Q: The target is the ClpS core domain-containing adaptor protein from Planctomycetota, possibly just one domain of it: MSQTIELPTETPARPSQAMPQWAVRLHNDNKNDMVFVVTALVQLVRLPAKDATERTLEAHNHGSAIIFQTHREHAELIQDQLQSKGLSATIEKN

The starting binder is a nanobody: QVQLQESGGGLVQPGGSLRLSCAASGTPDPFIVAGWYRQAPGKERELVASILPLDVKNYAESVEGRFTISRDNVKNTLYLQMNSLKPEDTAMYYCRDGLTDSWGQGTQVTVSS

Predicted starting complex, target first:
């Protein structure tokens, strides 16, 4: 199996691009219900509904979850959009 | 235009059961993210049950073990089975389709002897 082709074949499709340097972290809060949170992740972050569900449960159960990784400017935009909806979101450098 | 219609509310004695239904029309794939909410007089509306992708279900502590949320994707209908009803369950109950941000008009549940 070990076809460690470091040749310029292709970049990994997912979970990350070649250099995602920033993560968006959603923090659990007791003010927003799960229907609202999952909906926001689907509509604002464009996560698949199943991923949005998993990240929401992780934040609920463990206090926070990394919901998306991207370059800085995009992470800042996502943070601003989530905060505008009353969600607790931060960004952090990987 | 999305429309949600609740039914199944009514007057029931403590310990009784009701099954609420919420039929959706005007959208091809309702209830991907959905919930039942209730609002008692003088209180804020609260989420009592949610159903999420992967059939993940969550309940308010006050109803856990007594209420069951489910959906039927063929009938485009969301359900709330309410068992062991208590007077404090008395409220107007609303269904919500999350992705369309749609609400039903509500169905009254009254638990009284």
């Amino acid at each position: 199996m070990s076809q460690t082709i470091e040749l310029p074949t292709e970049t990994p499709a997912r979970p990350s691009q070649a250099m995602p340097q920033w993560a968006v972290r959603l923090h659990n809060d007791n003010k927003n219900d799960m229907v609202f949170v999952v909906t926001a992740l689907v509509q604002l972050v464009r996560l698949p509904a199943k991923d949005a569900t998993e990240r929401t449960l992780e934040a609920h159960n463990h206090g926070s979850a990394i919901i998306f990784q991207t370059h800085r400017e995009h992470a800042e935009l996502i943070q601003d959009q989530l905060q505008s909806k009353g969600l607790s979101a931060t960004i952090e450098k990987n | 235009q999305v429309q949600l219609q609740e039914s199944g509310g009514g007057l029931v004695q403590p310990g009784g059961s009701l099954r609420l239904s919420c039929a959706a029309s005007g959208t091809p794939d309702p209830f991907i993210v959905a919930g039942w909410y209730r609002q008692a007089p003088g209180k804020e509306r609260e989420l009592v049950a949610s159903i999420l992708p992967l059939d993940v279900k969550n309940y308010a502590e006050s109803v856990e073990g007594r209420f069951t949320i489910s959906r039927d994707n063929v009938k485009n209908t969301l359900y709330l089975q309410m068992n062991s009803l208590k007077p404090e369950d008395t409220a107007m109950y609303y269904c919500r389709d999350g992705l369309t941000d749609s609400w039903g008009q509500g169905t009254q549940v009254t638990v009284s002897s």

Where do they meet?

A: On a largely helical surface of the target, where nonpolar Met34, Val35, Val38, Val42, Ala49 and Leu57 lie among polar residues such as Asp33, Thr39, Gln43, Lys50 and Thr53. The nanobody, numbered sequentially along its chain, uses all three CDR loops and some framework. Every structure and binding effect here is computed, not measured.

Q: Is predicted binding tighter or looser after G35Y?

A: Much looser. The binder's Gly35, in CDR1, only grazes target Val35, and with tyrosine no reliable complex emerges. The ring probably needs more room than is available.

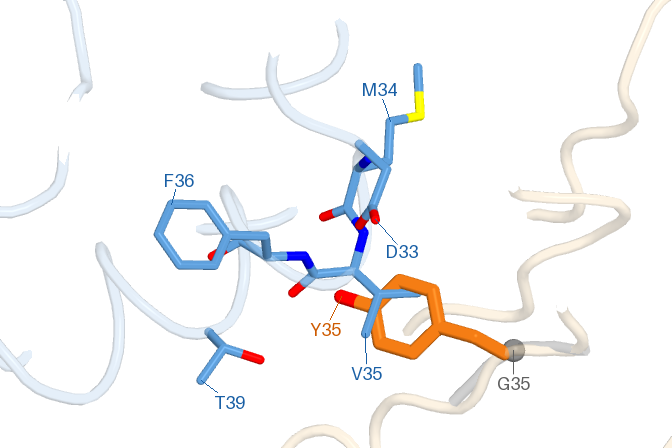
G35Y overlaid on the earlier pose near target Asp33, Val35 and Phe36, with the old side chain gray, the new one orange and target residues blue. Here and below, any dashes link polar atoms that lie close in one sampled model; the text counts only contacts that most of the models share.

Q: Is I32P expected to increase affinity?

A: No, a decrease is expected. Ile32 in CDR1 brushes target Ala49, while proline makes no lasting contact. So small a loss explains little; proline may also constrain the loop unfavorably.

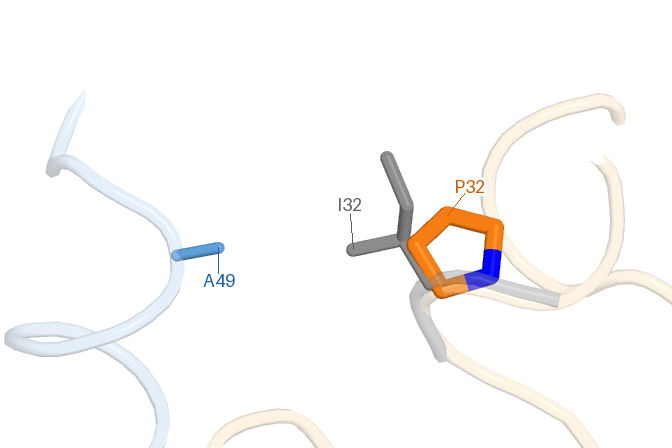
I32P beside target Ala49.

Q: What does A34W+P53Q do to predicted affinity?

A: Lowers it sharply. Ala34 in CDR1 hardly reaches target Val35, and Pro53 in CDR2 rests against target Ala49. The mutant has no dependable binding mode. Tryptophan's bulk or the loss of proline's rigidity could be responsible.

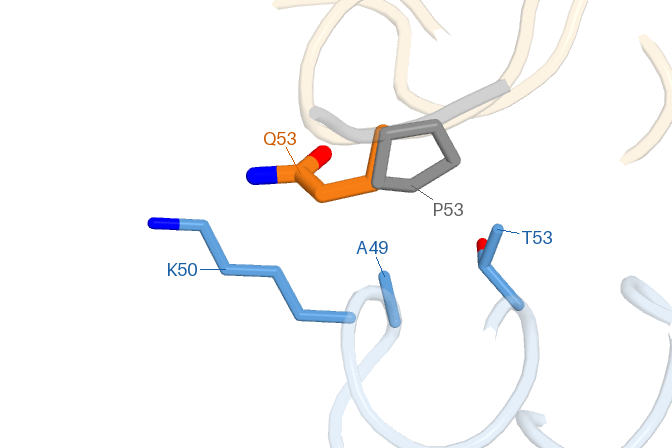
P53Q overlaid on the earlier pose near target Ala49, Lys50 and Thr53.

Q: Is P53F+G98S predicted to be better, worse or the same as the current lead?

A: Far worse. The binder's residue 53 shifts from target Ala49 to Lys50. In CDR3, Gly98 skims target Val35 and Thr39, whereas serine settles against Thr39. Binder Leu54 loses target Lys50, and binder Arg96 loses target Val35. The ring may displace its neighbor, but this pair cannot separate the two mutations.

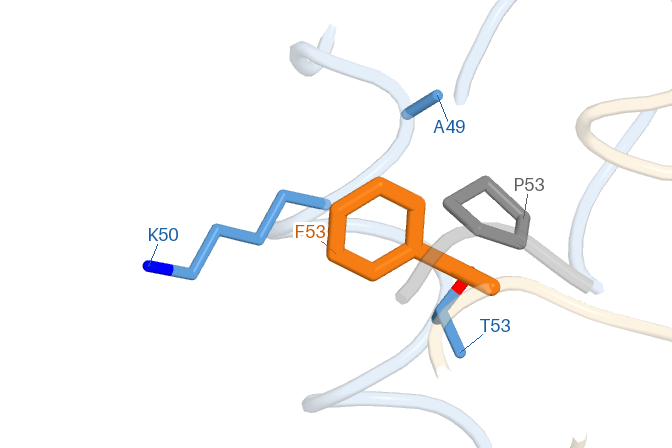
P53F with target Ala49, Lys50 and Thr53.

Q: Is G35R predicted to improve on the current lead?

A: No, it is a step backward. Unlike glycine, arginine presses against target Val35 and forms a salt bridge with target Asp33. However, binder Tyr37 loses its hydrogen bond to Asp33, and binder Val33 leaves target Val38, despite new contacts from CDR2. As with tyrosine, a large side chain here seems to disturb the fit.

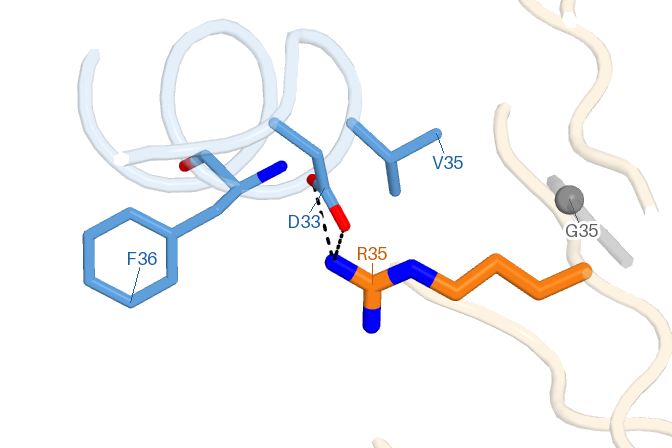
G35R with target Asp33, Val35 and Phe36.

Q: Tighter or looser in the model after N58W+G98M?

A: Neither, really. Asn58 in CDR2 touches target Met34, but tryptophan finds no steady partner. Methionine at 98 reaches target Val35, as do binder Ser50 and Leu52, while binder Tyr37 and Val33 lose target Asp33 and Val38, respectively. Gains and losses apparently cancel, and the starting design remains the current lead.

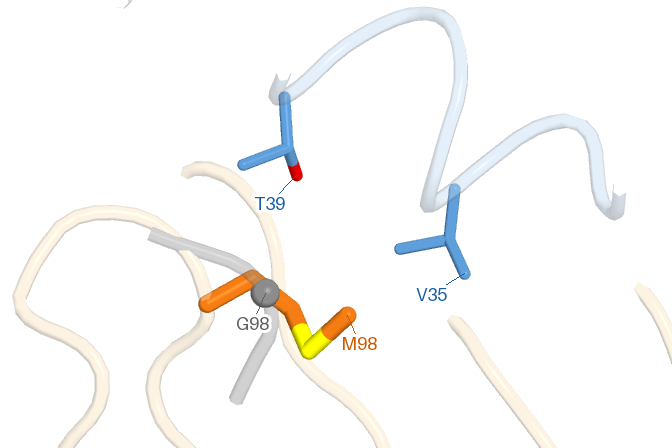
G98M with target Val35 and Thr39.

Q: Should V33D+L99Y be expected to raise affinity?

A: No, a large drop is expected. Val33 in CDR1 lies against target Val35 and Val38. Leu99 in CDR3 meets target Thr39 and Val42, and its backbone hydrogen-bonds to Gln43. The mutant cannot be placed with confidence. Burying a charge against valines is usually costly, though the larger tyrosine could also contribute.

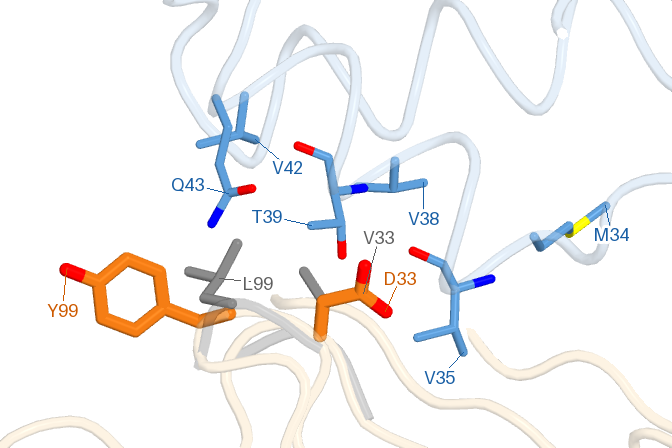
V33D+L99Y overlaid on the earlier pose near target Val35, Val38, Thr39, Val42 and Gln43.

Q: How does L52F affect predicted affinity?

A: It raises it. Leu52 in CDR2 contacts target Val38 and Thr53; phenylalanine keeps both and adds Met34 and Val35. Binder Arg96 also gains a salt bridge with target Asp33, though binder Val56 loses target Leu57. The ring plausibly suits this nonpolar patch, and L52F joins the current lead.

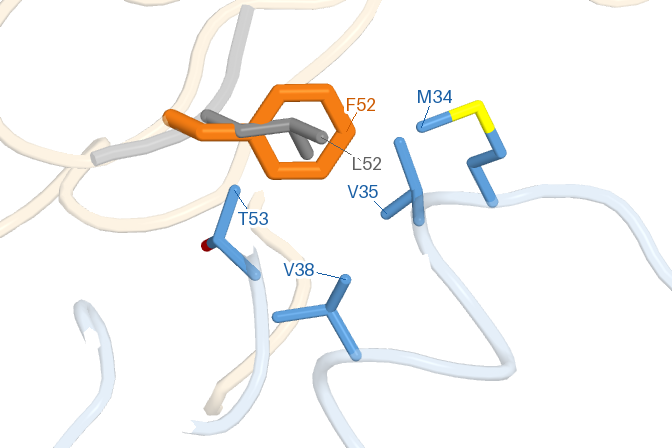
L52F with target Met34, Val35, Val38 and Thr53.

Q: Is A34Y+L99H modelled as better, worse or the same?

A: Much worse. Binder Ala34, which scarcely meets target Val35, becomes bulky, and Leu99 becomes more polar beside target Val42. No convincing complex results. Both positions have changed only in paired mutants, so neither can be blamed alone.

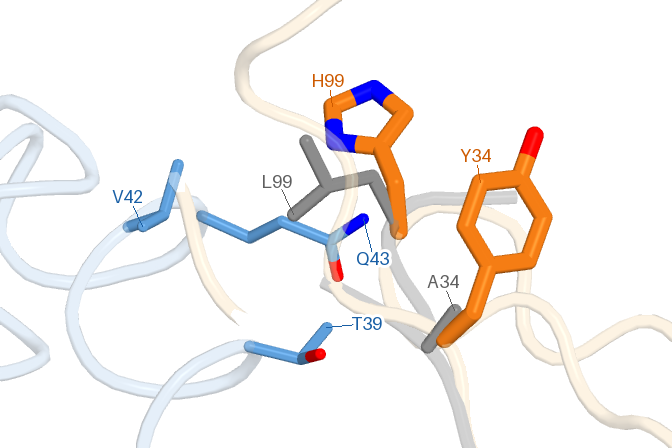
A34Y+L99H overlaid on the earlier pose near target Thr39, Val42 and Gln43.

Q: Does N58F come out as a predicted improvement?

A: No, roughly equal. Phenylalanine keeps asparagine's contact with target Met34 and adds Leu57, yet the extra contact brings no evident benefit. The current lead keeps Asn58.

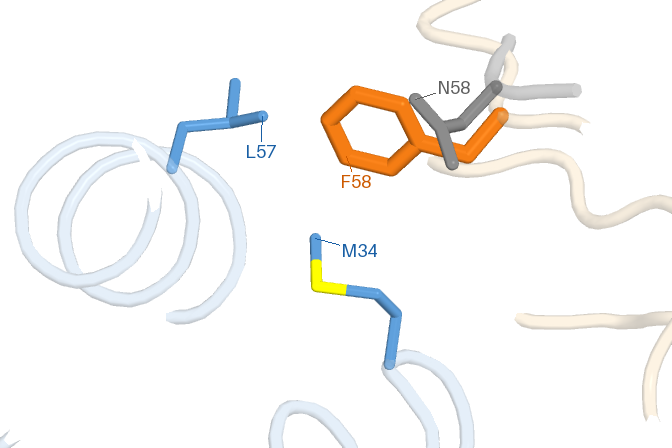
N58F with target Met34 and Leu57.

Q: Is binding modelled as tighter or looser after V33I+G98F?

A: Tighter. Isoleucine at binder position 33 keeps target Val38 but gives up Val35, which Phe98 now covers where glycine barely reached. Binder Leu54 and Val56 pick up target Glu54 and Leu57, respectively, while binder Tyr37 loses target Asp33 and binder Asn58 loses target Met34. Better nonpolar packing may outweigh the lost hydrogen bond. Both mutations are carried forward and share the credit.

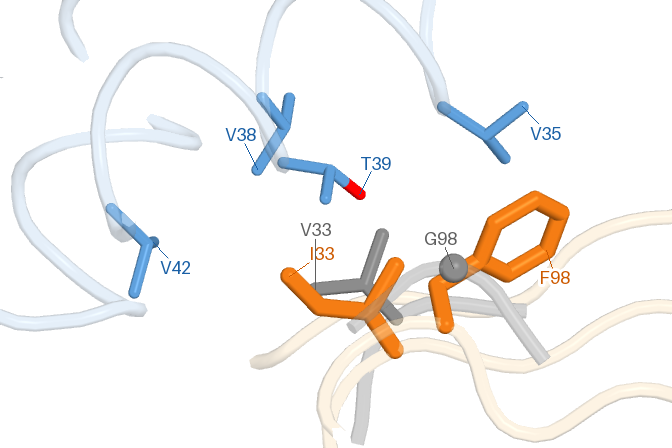
V33I+G98F with target Val35, Val38, Thr39 and Val42.

Q: Is an increase in affinity expected from D29N?

A: No, a steep decrease is expected. Neither aspartate nor asparagine at this CDR1 position holds a contact with the target, so the contacts offer no explanation. An effect on loop shape or overall charge is possible.

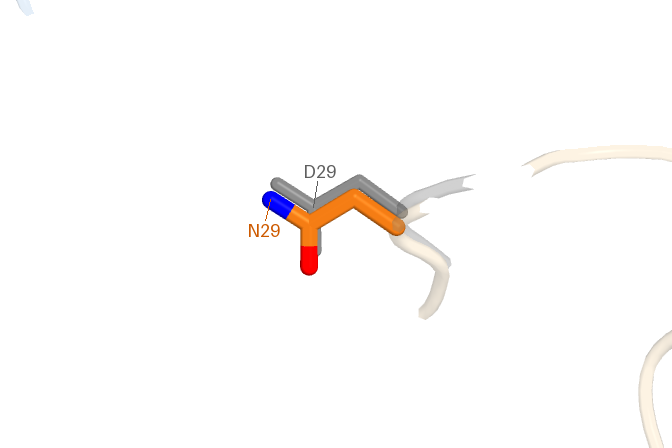
D29N, with no target residue near enough to be drawn.

Q: What does F52D+F98H do to computed affinity?

A: Lowers it greatly. Binder Phe52 covers target Met34, Val35, Val38 and Thr53, and Phe98 also leans on Val35. With both replaced, the binder has no credible placement. Charged and polar groups probably cannot repay the cost of shedding water against this greasy surface.

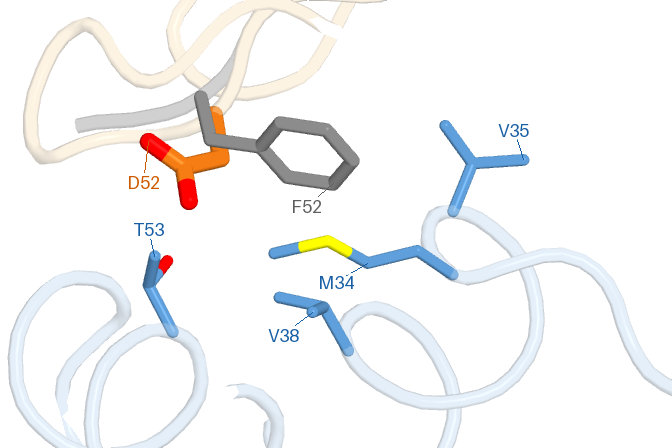
F52D overlaid on the earlier pose near target Met34, Val35, Val38 and Thr53.

Q: Better, worse or the same for F52L+F98P, according to the predictions?

A: Worse. Leucine at 52 retains target Met34, Val38 and Thr53 but loses Val35. Proline at 98 keeps Val35 and adds Thr39, and binder Ile33 and Pro53 gain contacts too. The result fits the earlier preference for phenylalanine over leucine at 52, although proline may also strain CDR3.

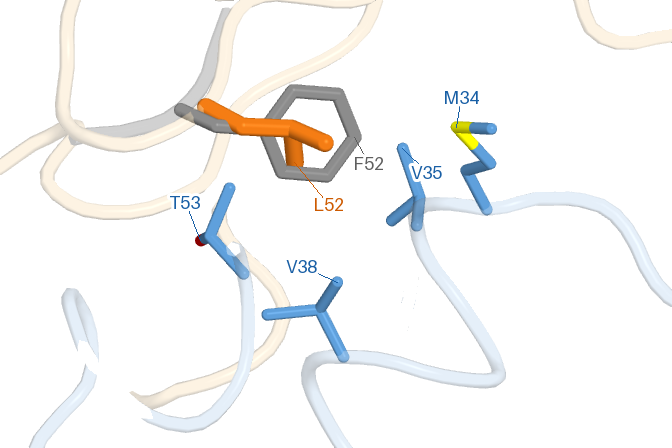
F52L with target Met34, Val35, Val38 and Thr53.

Q: Is S50D a predicted improvement on the current lead?

A: No, a long step backward. Ser50 in CDR2 just reaches target Val35, and aspartate leaves the docking unresolved. Its negative charge would probably sit against that valine, not far from the target's likewise negative Asp33.

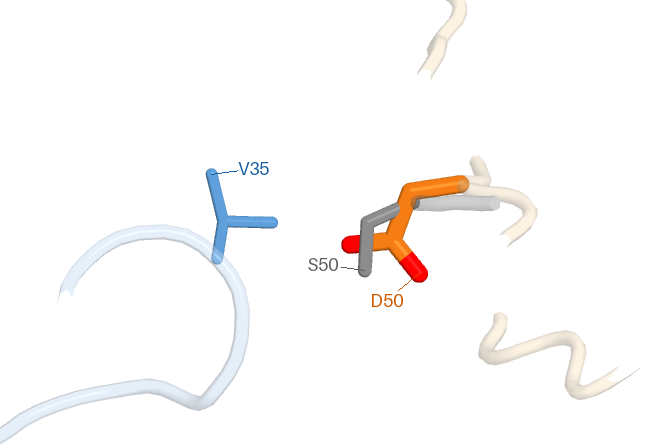
S50D beside target Val35.

Q: Tighter or looser predicted binding after F52V?

A: Tighter. Valine holds target Val35 and Val38 while giving up the ring's contacts with Met34 and Thr53. Binder Ser50 closes onto target Val35 and binder Val56 trades target Thr53 for Met34, though framework Leu47 loses target Val35. Since both phenylalanine and valine come out ahead of leucine, size alone cannot be the rule; a compact, branched side chain may let its neighbors settle closer. Val52 enters the current lead.

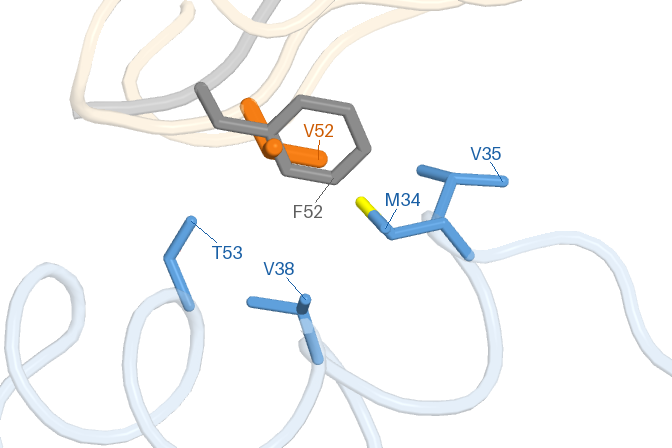
F52V with target Met34, Val35, Val38 and Thr53.

Q: Is P53F by itself expected to increase affinity?

A: No, a large decrease is expected. Binder Pro53 now nestles against target Ala49 and Lys50, and phenylalanine yields no trustworthy complex. This mutation is damaging even without G98S, which suggests that proline's compact shape or its hold on the CDR2 backbone matters.

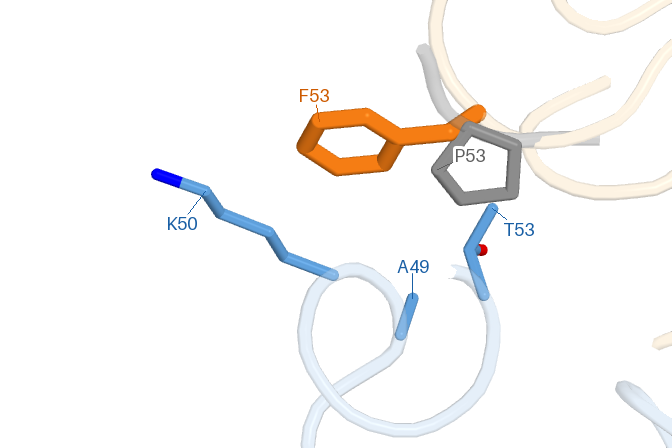
P53F overlaid on the current lead's pose near target Ala49, Lys50 and Thr53.

Q: What is the predicted effect of I32W on affinity?

A: It lowers it. Binder Ile32 only skirts target Ala49, whereas tryptophan lies against Lys50, and the backbone of binder Leu99 regains its hydrogen bond to target Gln43. These gains do not account for the decline. As with proline, the cost may lie in the shape of CDR1.

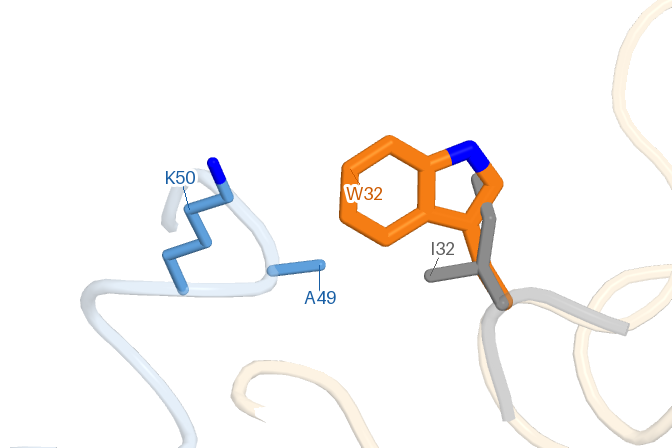
I32W with target Ala49 and Lys50.

Q: Is V56I predicted to be better, worse or the same?

A: About the same. Either side chain at this CDR2 position touches target Met34 and Leu57, so the extra carbon seems to add little. Binder Leu99 again recovers its backbone bond to target Gln43 without a net gain, and Val56 stays.

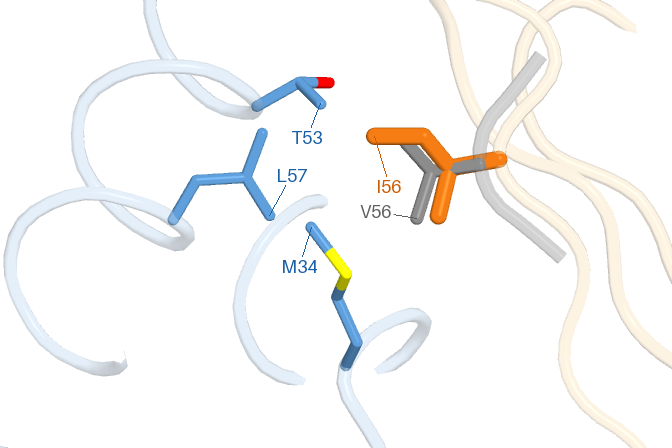
V56I with target Met34, Thr53 and Leu57.

Q: Which design is best overall?

A: The one carrying V33I+L52V+G98F relative to the start. It is predicted to bind far better, and its modelled interface is confident.

Its sequence is: QVQLQESGGGLVQPGGSLRLSCAASGTPDPFIIAGWYRQAPGKERELVASIVPLDVKNYAESVEGRFTISRDNVKNTLYLQMNSLKPEDTAMYYCRDFLTDSWGQGTQVTVSS

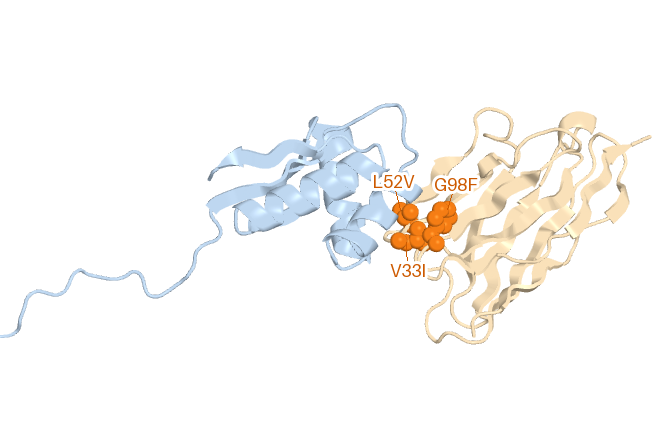
The final complex, with the target pale blue, the binder pale orange and side chains that differ from the start as orange spheres.

Q: What does this target want from a binder?

A: The predictions favor well-fitted nonpolar side chains around target Val35 and Val38. Binder Val52 meets both, Ile33 meets Val38, and small, uncharged Ser50 meets Val35. Aromatic Phe98 covers target Val35 and Phe36, though it was introduced only together with Ile33. Around this center, binder Pro53 fits target Ala49 and Lys50, Leu54 meets Thr53, Val56 meets Met34 and Leu57, Leu99 meets Val42, and Leu47 meets Asp33 and Phe36. Isoleucine at binder position 56 and phenylalanine at 58 are tolerated but bring no gain.

The predictions also favor keeping the binder's Asp29, Ile32, Gly35 and Pro53. They argue against aspartate at 50 and, less certainly because the mutations came in pairs, against aspartate at 33 or 52, bulk at 34 and polar rings at 98 or 99. An added salt bridge, hydrogen bond or contact does not by itself mean tighter predicted binding; what seems to count is how the binder as a whole fits the target's nonpolar patch.